Side-chain changes in a minibinder for nucleoid-associated protein AMED_8912

Target, nucleoid-associated protein AMED_8912: MAQPGGGFDLSQLMQQAQQMQQKLVEAQEELANTEVTGTAGGGLVTATVSGDSQLKSLQIDPKVVDPDDVETLSDLIVAAVRDASASAQKLTEQKLGPLAGGLGGGGGMPDLGSLGFGG

Starting binder, 66 residues: SSRAARRRLLRFQERAFRQLYGRAAGDADEDEIRRAVRRFSRKLDENDGNFAEAFAEVVREAEAAQ

Predicted complex (target, then binder):
């Protein structure tokens, strides 16, 4: 049925929203099944997270394990996880960006910024 | 960090909603778009992150208010 008074083409709009929903589900599944890493201390600590930023593992070089200096180890773990999370964010933007980019049809720099590049 | 991932997904869904709703709504001003995005975000939470259901509820409510 045609939309009376017409600010919305409801049928086409709902079709686009359903297509977006399907693409989001597919992207989320792919992200959950992908792993990325981050490092700190030149590789002394490596963190592995999924594309949806769930921490999966840590690898810690024994050289940084010192009972008299746990603060350095803690700082390196935090840094490695932050680095891994940044890589997961980039992966998310790579996966989701094309889904939004088609809407703009040649969109400018603000559209890329609106996908969360600025943190 | 899964909280951070959910926030990133939410921001993406809000931007996608803004683009679709703003193009469909034609001459809507920025304040009207912002209010619609806030409603969408609430509906998204109420619908367990389902973009299409949240979108439909916002559009339905906007039509009912005319």
């Amino acid at each position: 049925m045609a939309q009376p008074g017409g600010g919305f083409d409801l049928s086409q709009l709902m079709q686009q929203a359903q297509q977006m929903q399907q693409k989001l589900v597919e992207a989320q599944e792919e992200l959950a099944n992908t792993e990325v890493t981050g490092t700190a201390g030149g590789g002394l600590v490596t963190a592995t997270v999924s594309g949806d930023s769930q921490l999966k593992s840590l690898q810690i070089d024994p050289k940084v394990v010192d009972p008299d200096d746990v603060e350095t180890l803690s700082d390196l773990i935090v840094a490695a996880v932050r680095d891994a999370s940044a890589s997961a964010q980039k992966l998310t933007e790579q996966k989701l960006g094309p889904l939004a980019g088609g809407l703009g049809g040649g969109g400018g720099m603000p559209d890329l910024g609106s996908l969360g590049f600025g943190g | 960090s899964s909280r951070a991932a959910r926030r990133r997904l939410l921001r993406f869904q809000e931007r996608a909603f803004r683009q679709l709703y703003g193009r469909a709504a034609g001459d809507a001003d920025e304040d009207e778009i912002r209010r619609a995005v806030r409603r969408f975000s609430r509906k998204l939470d109420e619908n367990d992150g389902n973009f299409a259901e949240a979108f439909a509820e916002v559009v339905r409510e906007a039509e009912a208010a005319q």

The site spans two helical stretches of the target, one bearing Leu13, Met14, Ala17, Met20 and Leu24, the other running from Gln89 to Ala100. Nearby target loops supply Phe8 and Ser53. The binder meets this largely nonpolar surface with its helices 1 and 3.

All structures and binding effects here are computed rather than measured, and may be mistaken. Each candidate is made from the best design so far, the incumbent, and compared with it. Changes always refer to binder positions.

1. Is the R8W, A52T variant going to bind the target worse? Prediction: Yes, worse. In the incumbent, Arg8 on helix 1 lies against target Gln89, and Ala52 on helix 3 against target Gln18 and Gln21. The candidate cannot be placed reliably, so its contacts are unknown. A bulky indole or a branched threonine may fit poorly among these glutamines, but the two effects cannot be separated. The starting design stays.

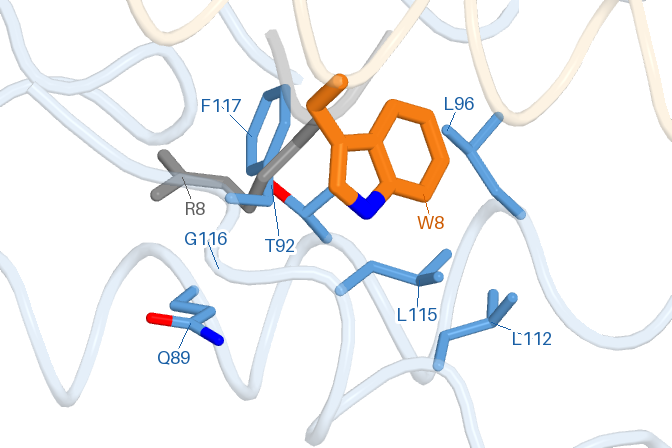
R8W near target Gln89, Thr92 and Leu96, with the old side chain gray, the new one orange and target residues blue. Only one of the repeated predictions is pictured each time, with dashes for its possible hydrogen bonds; some don't hold up in repeat predictions, and the text doesn't count them.

2. Suppose Q13E and E63Q are introduced. What happens to binding? Prediction: Probably little change at all. Binder residue 13, on helix 1, touches target Leu24 as either glutamine or glutamate. On helix 3, Glu63 only grazes target Leu10, whereas Gln63 rests on target Phe8. Both changes alter charge while preserving shape, which may be why they matter little. Neither is kept.

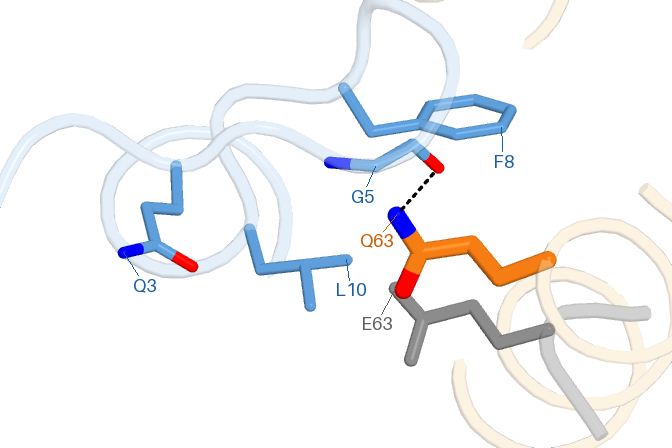
E63Q with target Phe8 and Leu10.

3. How does Q13V with F55M look for binding? Prediction: Very poor; binding deteriorates sharply. The incumbent sets Gln13 against target Leu24, and Phe55, on helix 3, against target Leu13 and Ala17. No dependable bound arrangement emerges for the candidate. Valine is less comfortable in a helix than glutamine, and methionine lacks a ring's broad, rigid face, so either could be responsible. Both are dropped.

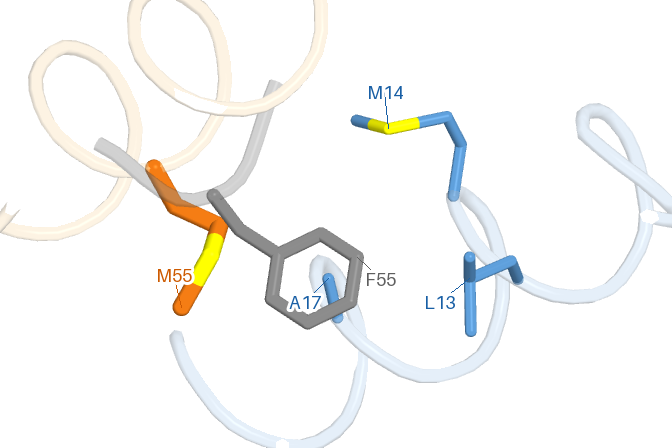
F55M, laid onto the earlier design's pose, with target Leu13, Met14 and Ala17.

4. Claim: the Q19N, A56I variant and the incumbent bind about equally. True or false? Prediction: False; the variant binds better. On helix 1, Gln19 only brushes target Ala100 and Leu103, while the shorter Asn19 hydrogen-bonds to the backbone of that alanine. On helix 3, Ile56 meets target Met14 as Ala56 does, but offers more nonpolar surface. The binder also shifts, and its Phe12 trades target Leu24 and Ala100 for Thr92, Glu93 and Gly97. Either change could drive the gain, and both are carried forward.

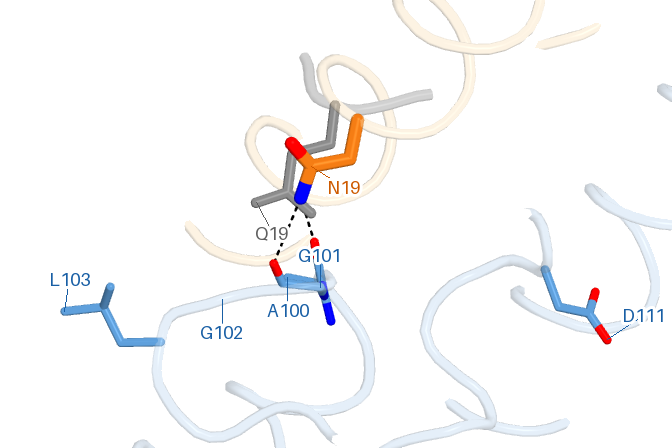
Q19N with target Ala100, Gly101, Gly102 and Leu103.

5. Is the R15L, G49A variant going to bind the target worse? Prediction: Yes, far worse. The incumbent's Arg15, on helix 1, lies against target Ala100, and its loop residue Gly49 scarcely reaches target Gln21. The candidate's placement is too uncertain to show new contacts. Leucine gives up arginine's reach and charge, while alanine may strain a turn that suits glycine. The incumbent stands.

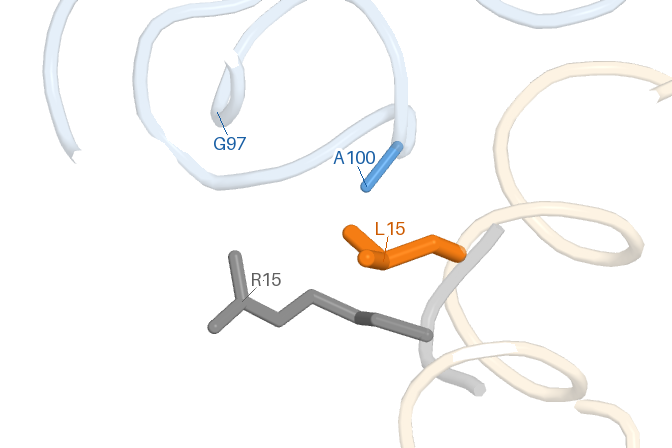
R15L, laid onto the earlier design's pose, with target Gly97 and Ala100.

6. Suppose D27P and R60P are introduced. What happens to binding? Prediction: It probably weakens a great deal. Binder Asp27, in a loop, has no lasting target contact, and Arg60 only skims target Met14, so there is little direct contact to lose. Yet the candidate finds no convincing position. Proline lacks a backbone amide hydrogen, and at position 60 it may disrupt helix 3, though the loop change could also contribute. Neither is kept.

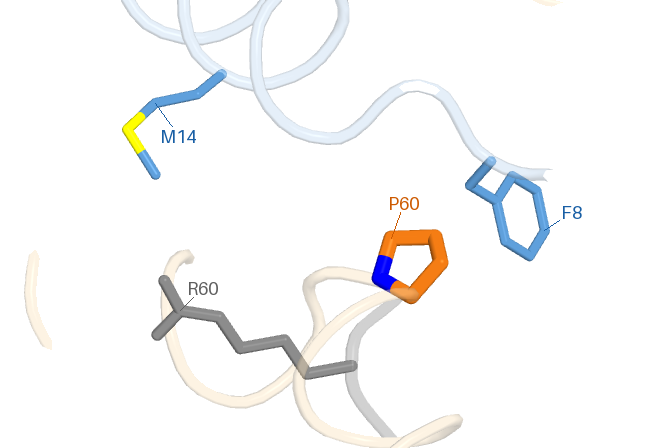
R60P, laid onto the earlier design's pose, with target Phe8 and Met14.

7. How does V59Y with E63Y look for binding? Prediction: Unremarkable, with binding about unchanged. On helix 3, Val59 touches target Phe8, Leu10 and Leu13. Tyr59 keeps both leucines and hydrogen-bonds to the backbone of target Phe8. Meanwhile the binder shifts, and Tyr63 loses the contacts Glu63 makes with target Phe8 and Leu10. Gains and losses may cancel, and the incumbent remains.

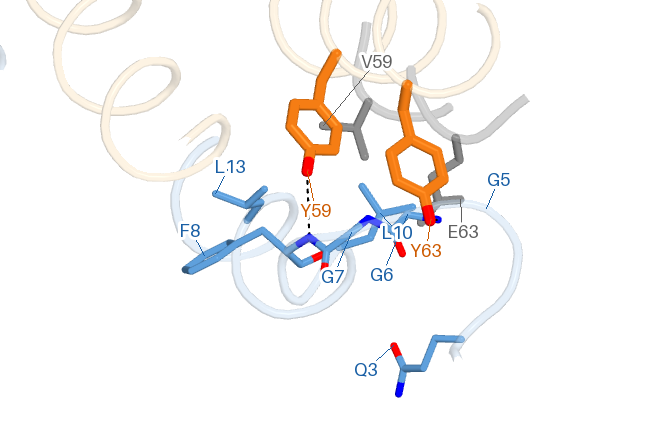
V59Y and E63Y with target Phe8, Leu10 and Leu13.

8. Claim: the N19F, Y21L variant and the incumbent bind about equally. True or false? Prediction: False; the variant binds worse. Binder Phe19 touches target Gly101, but its side chain cannot reproduce Asn19's hydrogen bond to the backbone of target Ala100. Further along helix 1, Leu21 loses the aromatic contact that Tyr21 makes with target Phe8. Either loss could explain the decline, and both changes are discarded.

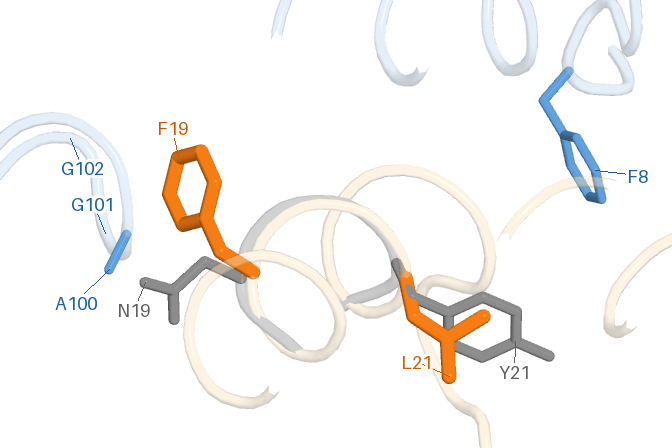
N19F and Y21L with target Phe8, Ala100 and Gly101.

9. Is the F12Y variant going to bind the target worse? Prediction: No, better. On helix 1, Phe12 sits against target Thr92, Glu93, Leu96 and Gly97. Tyr12 retains these neighbors, reaches target Ala100 and hydrogen-bonds to Glu93, although binder Gln13 leaves target Leu24. The only chemical addition is a hydroxyl, so the likely benefit is a polar partner for the glutamate with the ring's packing intact. This candidate becomes the incumbent.

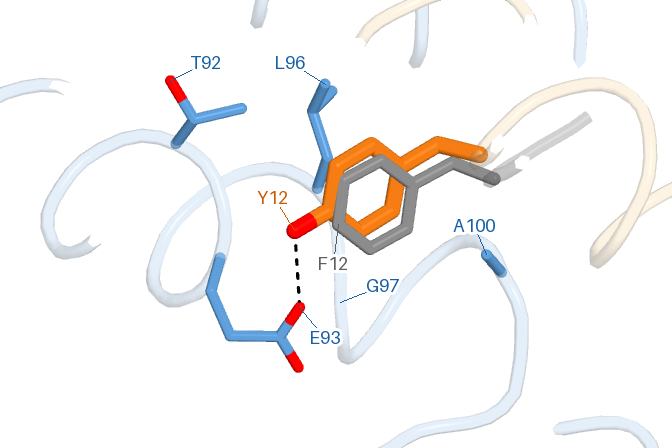
F12Y with target Thr92, Glu93, Leu96, Gly97 and Ala100.

10. Suppose E63L is introduced. What happens to binding? Prediction: Probably little change at all. Binder Glu63 rests on target Phe8, whereas Leu63 has no consistent partner. The binder shifts, and its Val59 loses target Leu10. Tolerance of this single change suggests that the end of helix 3 contributes little. It is not kept.

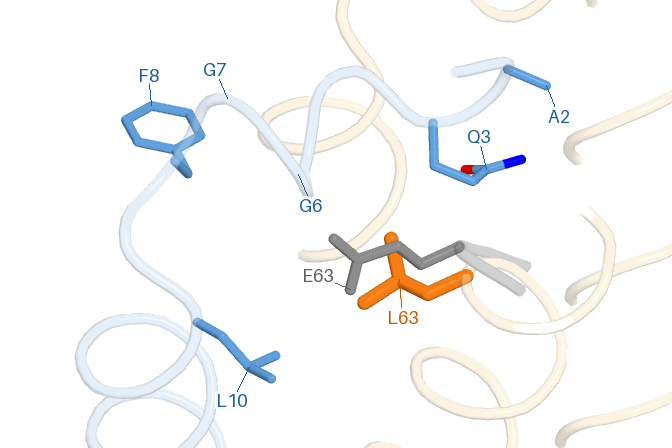
E63L with target Gly7, Phe8 and Leu10.

11. How does Y12W look for binding? Prediction: Poor; binding deteriorates. Binder Trp12 still touches target Thr92, Glu93 and Leu96, but loses Tyr12's contacts with target Gly97 and Ala100 and its hydrogen bond to Glu93. Ring shape and a well-placed hydroxyl appear to count for more than size here. Tyr12 stays.

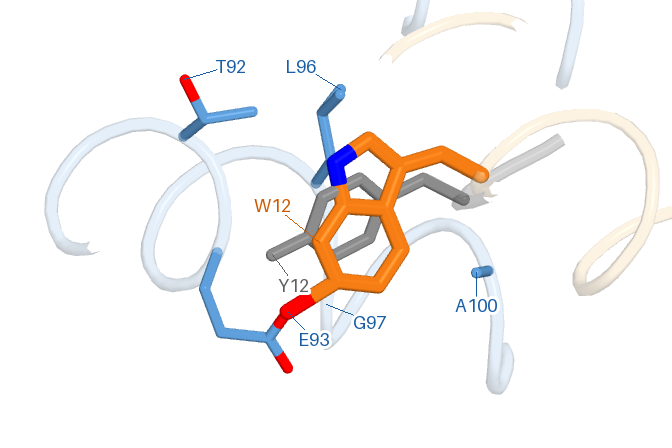
Y12W with target Thr92, Glu93, Leu96, Gly97 and Ala100.

12. Claim: the L9F, L20M variant and the incumbent bind about equally. True or false? Prediction: False; the variant binds better. On helix 1, Leu9 hardly reaches target Gln28 and Leu96, while the larger Phe9 settles against both and against target Leu24. Binder Met20 keeps leucine's contact with target Met20 and extends to target Gln16. Hydrogen bonds also appear from binder Arg15 to the backbone of target Gly97, and between the binder's Ala52 backbone and target Gln21. Fuller packing is a plausible cause, though neither change is tested alone. Both are carried forward.

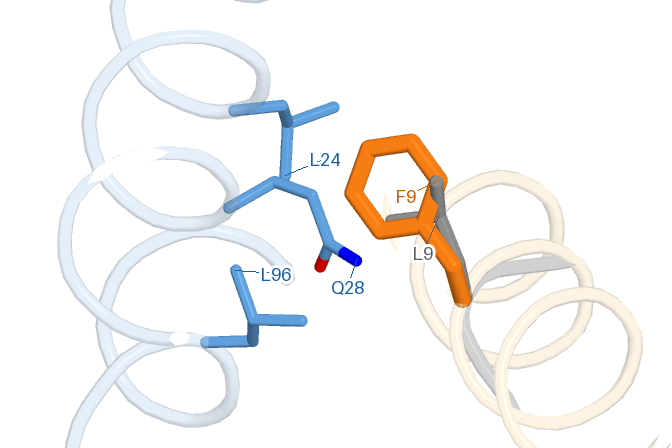
L9F with target Leu24, Gln28 and Leu96.

13. Is the Y21F variant going to bind the target worse? Prediction: No, about equally. Either ring at binder position 21 lies against target Phe8. The hydroxyl therefore seems dispensable here, unlike the one at position 12. The incumbent keeps Tyr21.

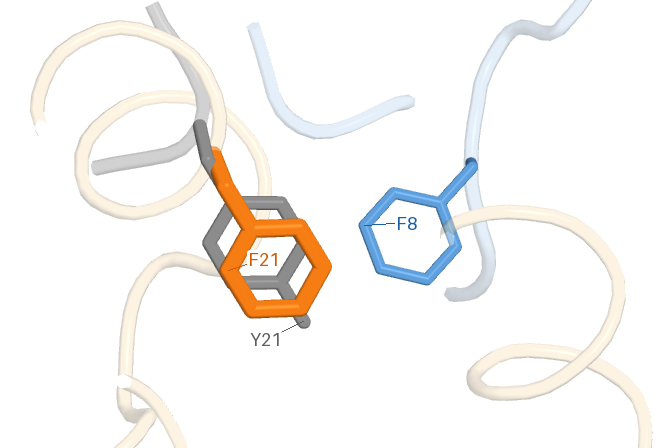
Y21F with target Phe8.

14. Suppose A16E and E63Q are introduced. What happens to binding? Prediction: It probably weakens severely. On helix 1, Ala16 nestles against target Met20 and Ala100; Glu16 retains only the methionine. The binder shifts, and its Tyr12 moves onto target Leu24, losing target Thr92 and Glu93 along with the hydrogen bond. Binder Gln63 keeps target Phe8 and adds a hydrogen bond to the backbone of target Gly6. Since E63Q is tolerated in candidate 2, suspicion falls on the larger, charged Glu16 in a nonpolar space. Both are dropped.

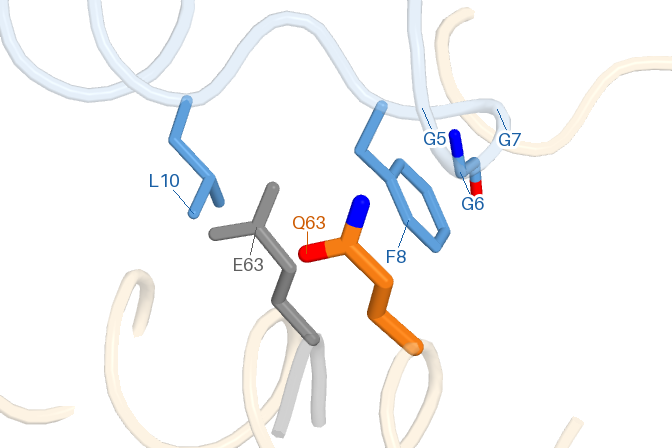
E63Q with target Gly6, Phe8 and Leu10.

15. How does G22S look for binding? Prediction: Unremarkable, with binding essentially unchanged. Neither glycine nor serine at this helix 1 position holds a target contact. Binder Arg15 loses its hydrogen bond to target Gly97 at no evident cost, suggesting that this bond is not decisive. The incumbent stays.

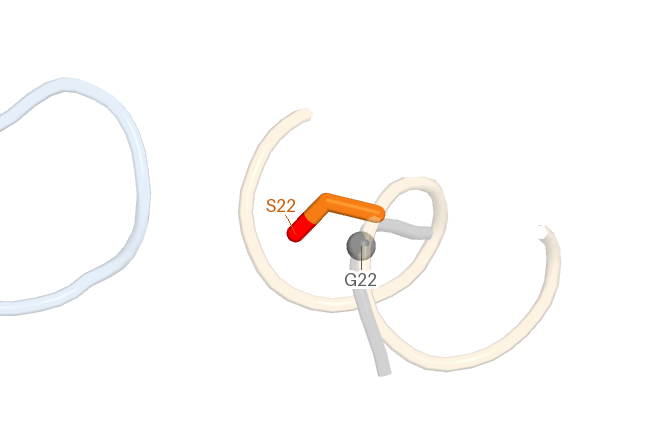
G22S, with no target residue near enough to be drawn.

16. Claim: the V59R variant and the incumbent bind about equally. True or false? Prediction: False; the variant binds far worse. Binder Val59 sits among target Phe8, Leu10 and Leu13, but Arg59 keeps only Leu10. The binder shifts, its Ala25 leaving target Phe8 and its Ala52 leaving target Ala17. Because bulky tyrosine is tolerated here in candidate 7, charge in a hydrophobic cluster is a likelier problem than size alone. Val59 stays.

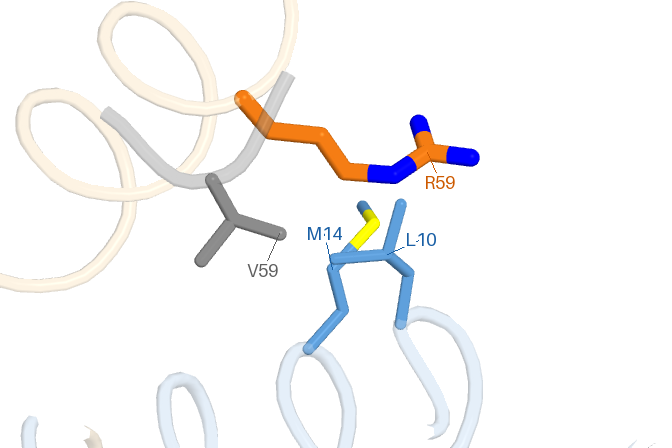
V59R, with the old binder laid onto the new pose, beside target Leu10 and Met14.

17. Is the A16G, A52Q variant going to bind the target worse? Prediction: Yes, much worse. Without alanine's methyl group, binder Gly16 makes only glancing contact with target Met20 and Ala100, and it may also loosen helix 1. Binder Gln52 keeps target Ala17 and Gln18, but loses both Ala52's packing and its backbone hydrogen bond with target Gln21. Binder Phe51 also loses target Leu24. Too little side chain at one position, too much at the other, or both may be at fault. Neither change is kept.

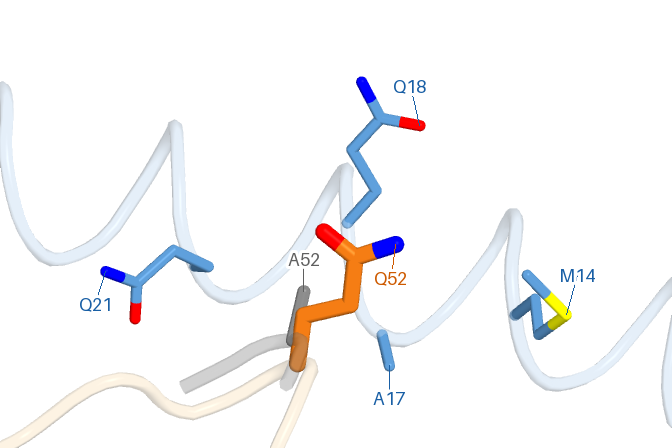
A52Q with target Met14, Ala17, Gln18 and Gln21.

18. Suppose Y12L and Y21L are introduced. What happens to binding? Prediction: It probably weakens greatly. Binder Leu12 keeps target Leu96 and Ala100 but gives up Tyr12's contacts with target Thr92, Glu93 and Gly97, including the hydrogen bonding. The binder shifts, and both its residue 21 and its Ala25 lose target Phe8. Leucine seems a poor substitute for these rings, though each change's share is unknown. The incumbent stands.

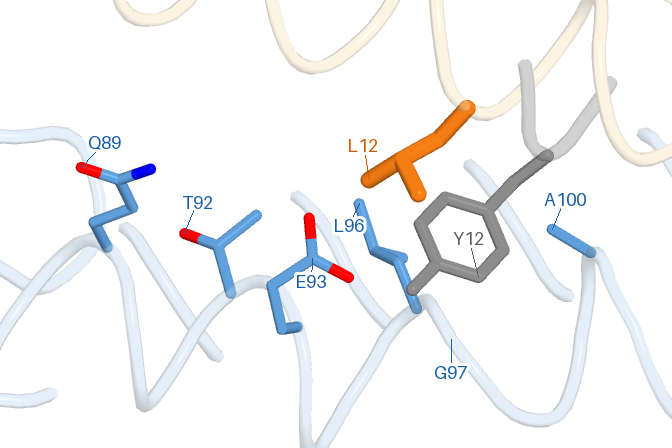
Y12L with target Thr92, Glu93, Leu96, Gly97 and Ala100.

The best design overall is candidate 12, which carries L9F, F12Y, Q19N, L20M and A56I. It is predicted to bind far better than the start, and its interface is modelled with confidence.

Final binder: SSRAARRRFLRYQERAFRNMYGRAAGDADEDEIRRAVRRFSRKLDENDGNFAEAFIEVVREAEAAQ

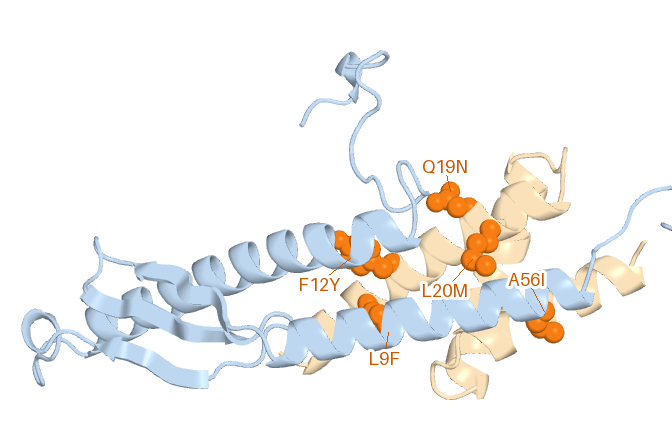
The final complex, with the target pale blue, the binder pale orange and side chains that differ from the start as orange spheres.

The predictions favor a binder that covers the target's nonpolar surface and adds well-placed hydrogen bonds. On helix 1, the clearest preference is tyrosine at position 12, its ring against target Leu96 and its hydroxyl available to target Glu93. Binder Phe9 and Met20 are favored as a pair for packing, as are Asn19, which bonds to the target backbone, and Ile56 on helix 3. Position 21 accepts either tyrosine or phenylalanine against target Phe8.

On helix 3, the favored design lays Phe51, Phe55, Ile56 and Val59 along the target from Phe8 to Leu24. Alanine appears to suit the close approaches at binder positions 16 and 52, while positions 22 and 63 tolerate the changes tried. Single changes argue against arginine at 59 and tryptophan at 12. Less directly, paired changes argue against glutamate or glycine at 16, larger residues at 52, proline within helix 3, stripping rings from the interface, and replacing binder Arg8 or Arg15 with nonpolar residues.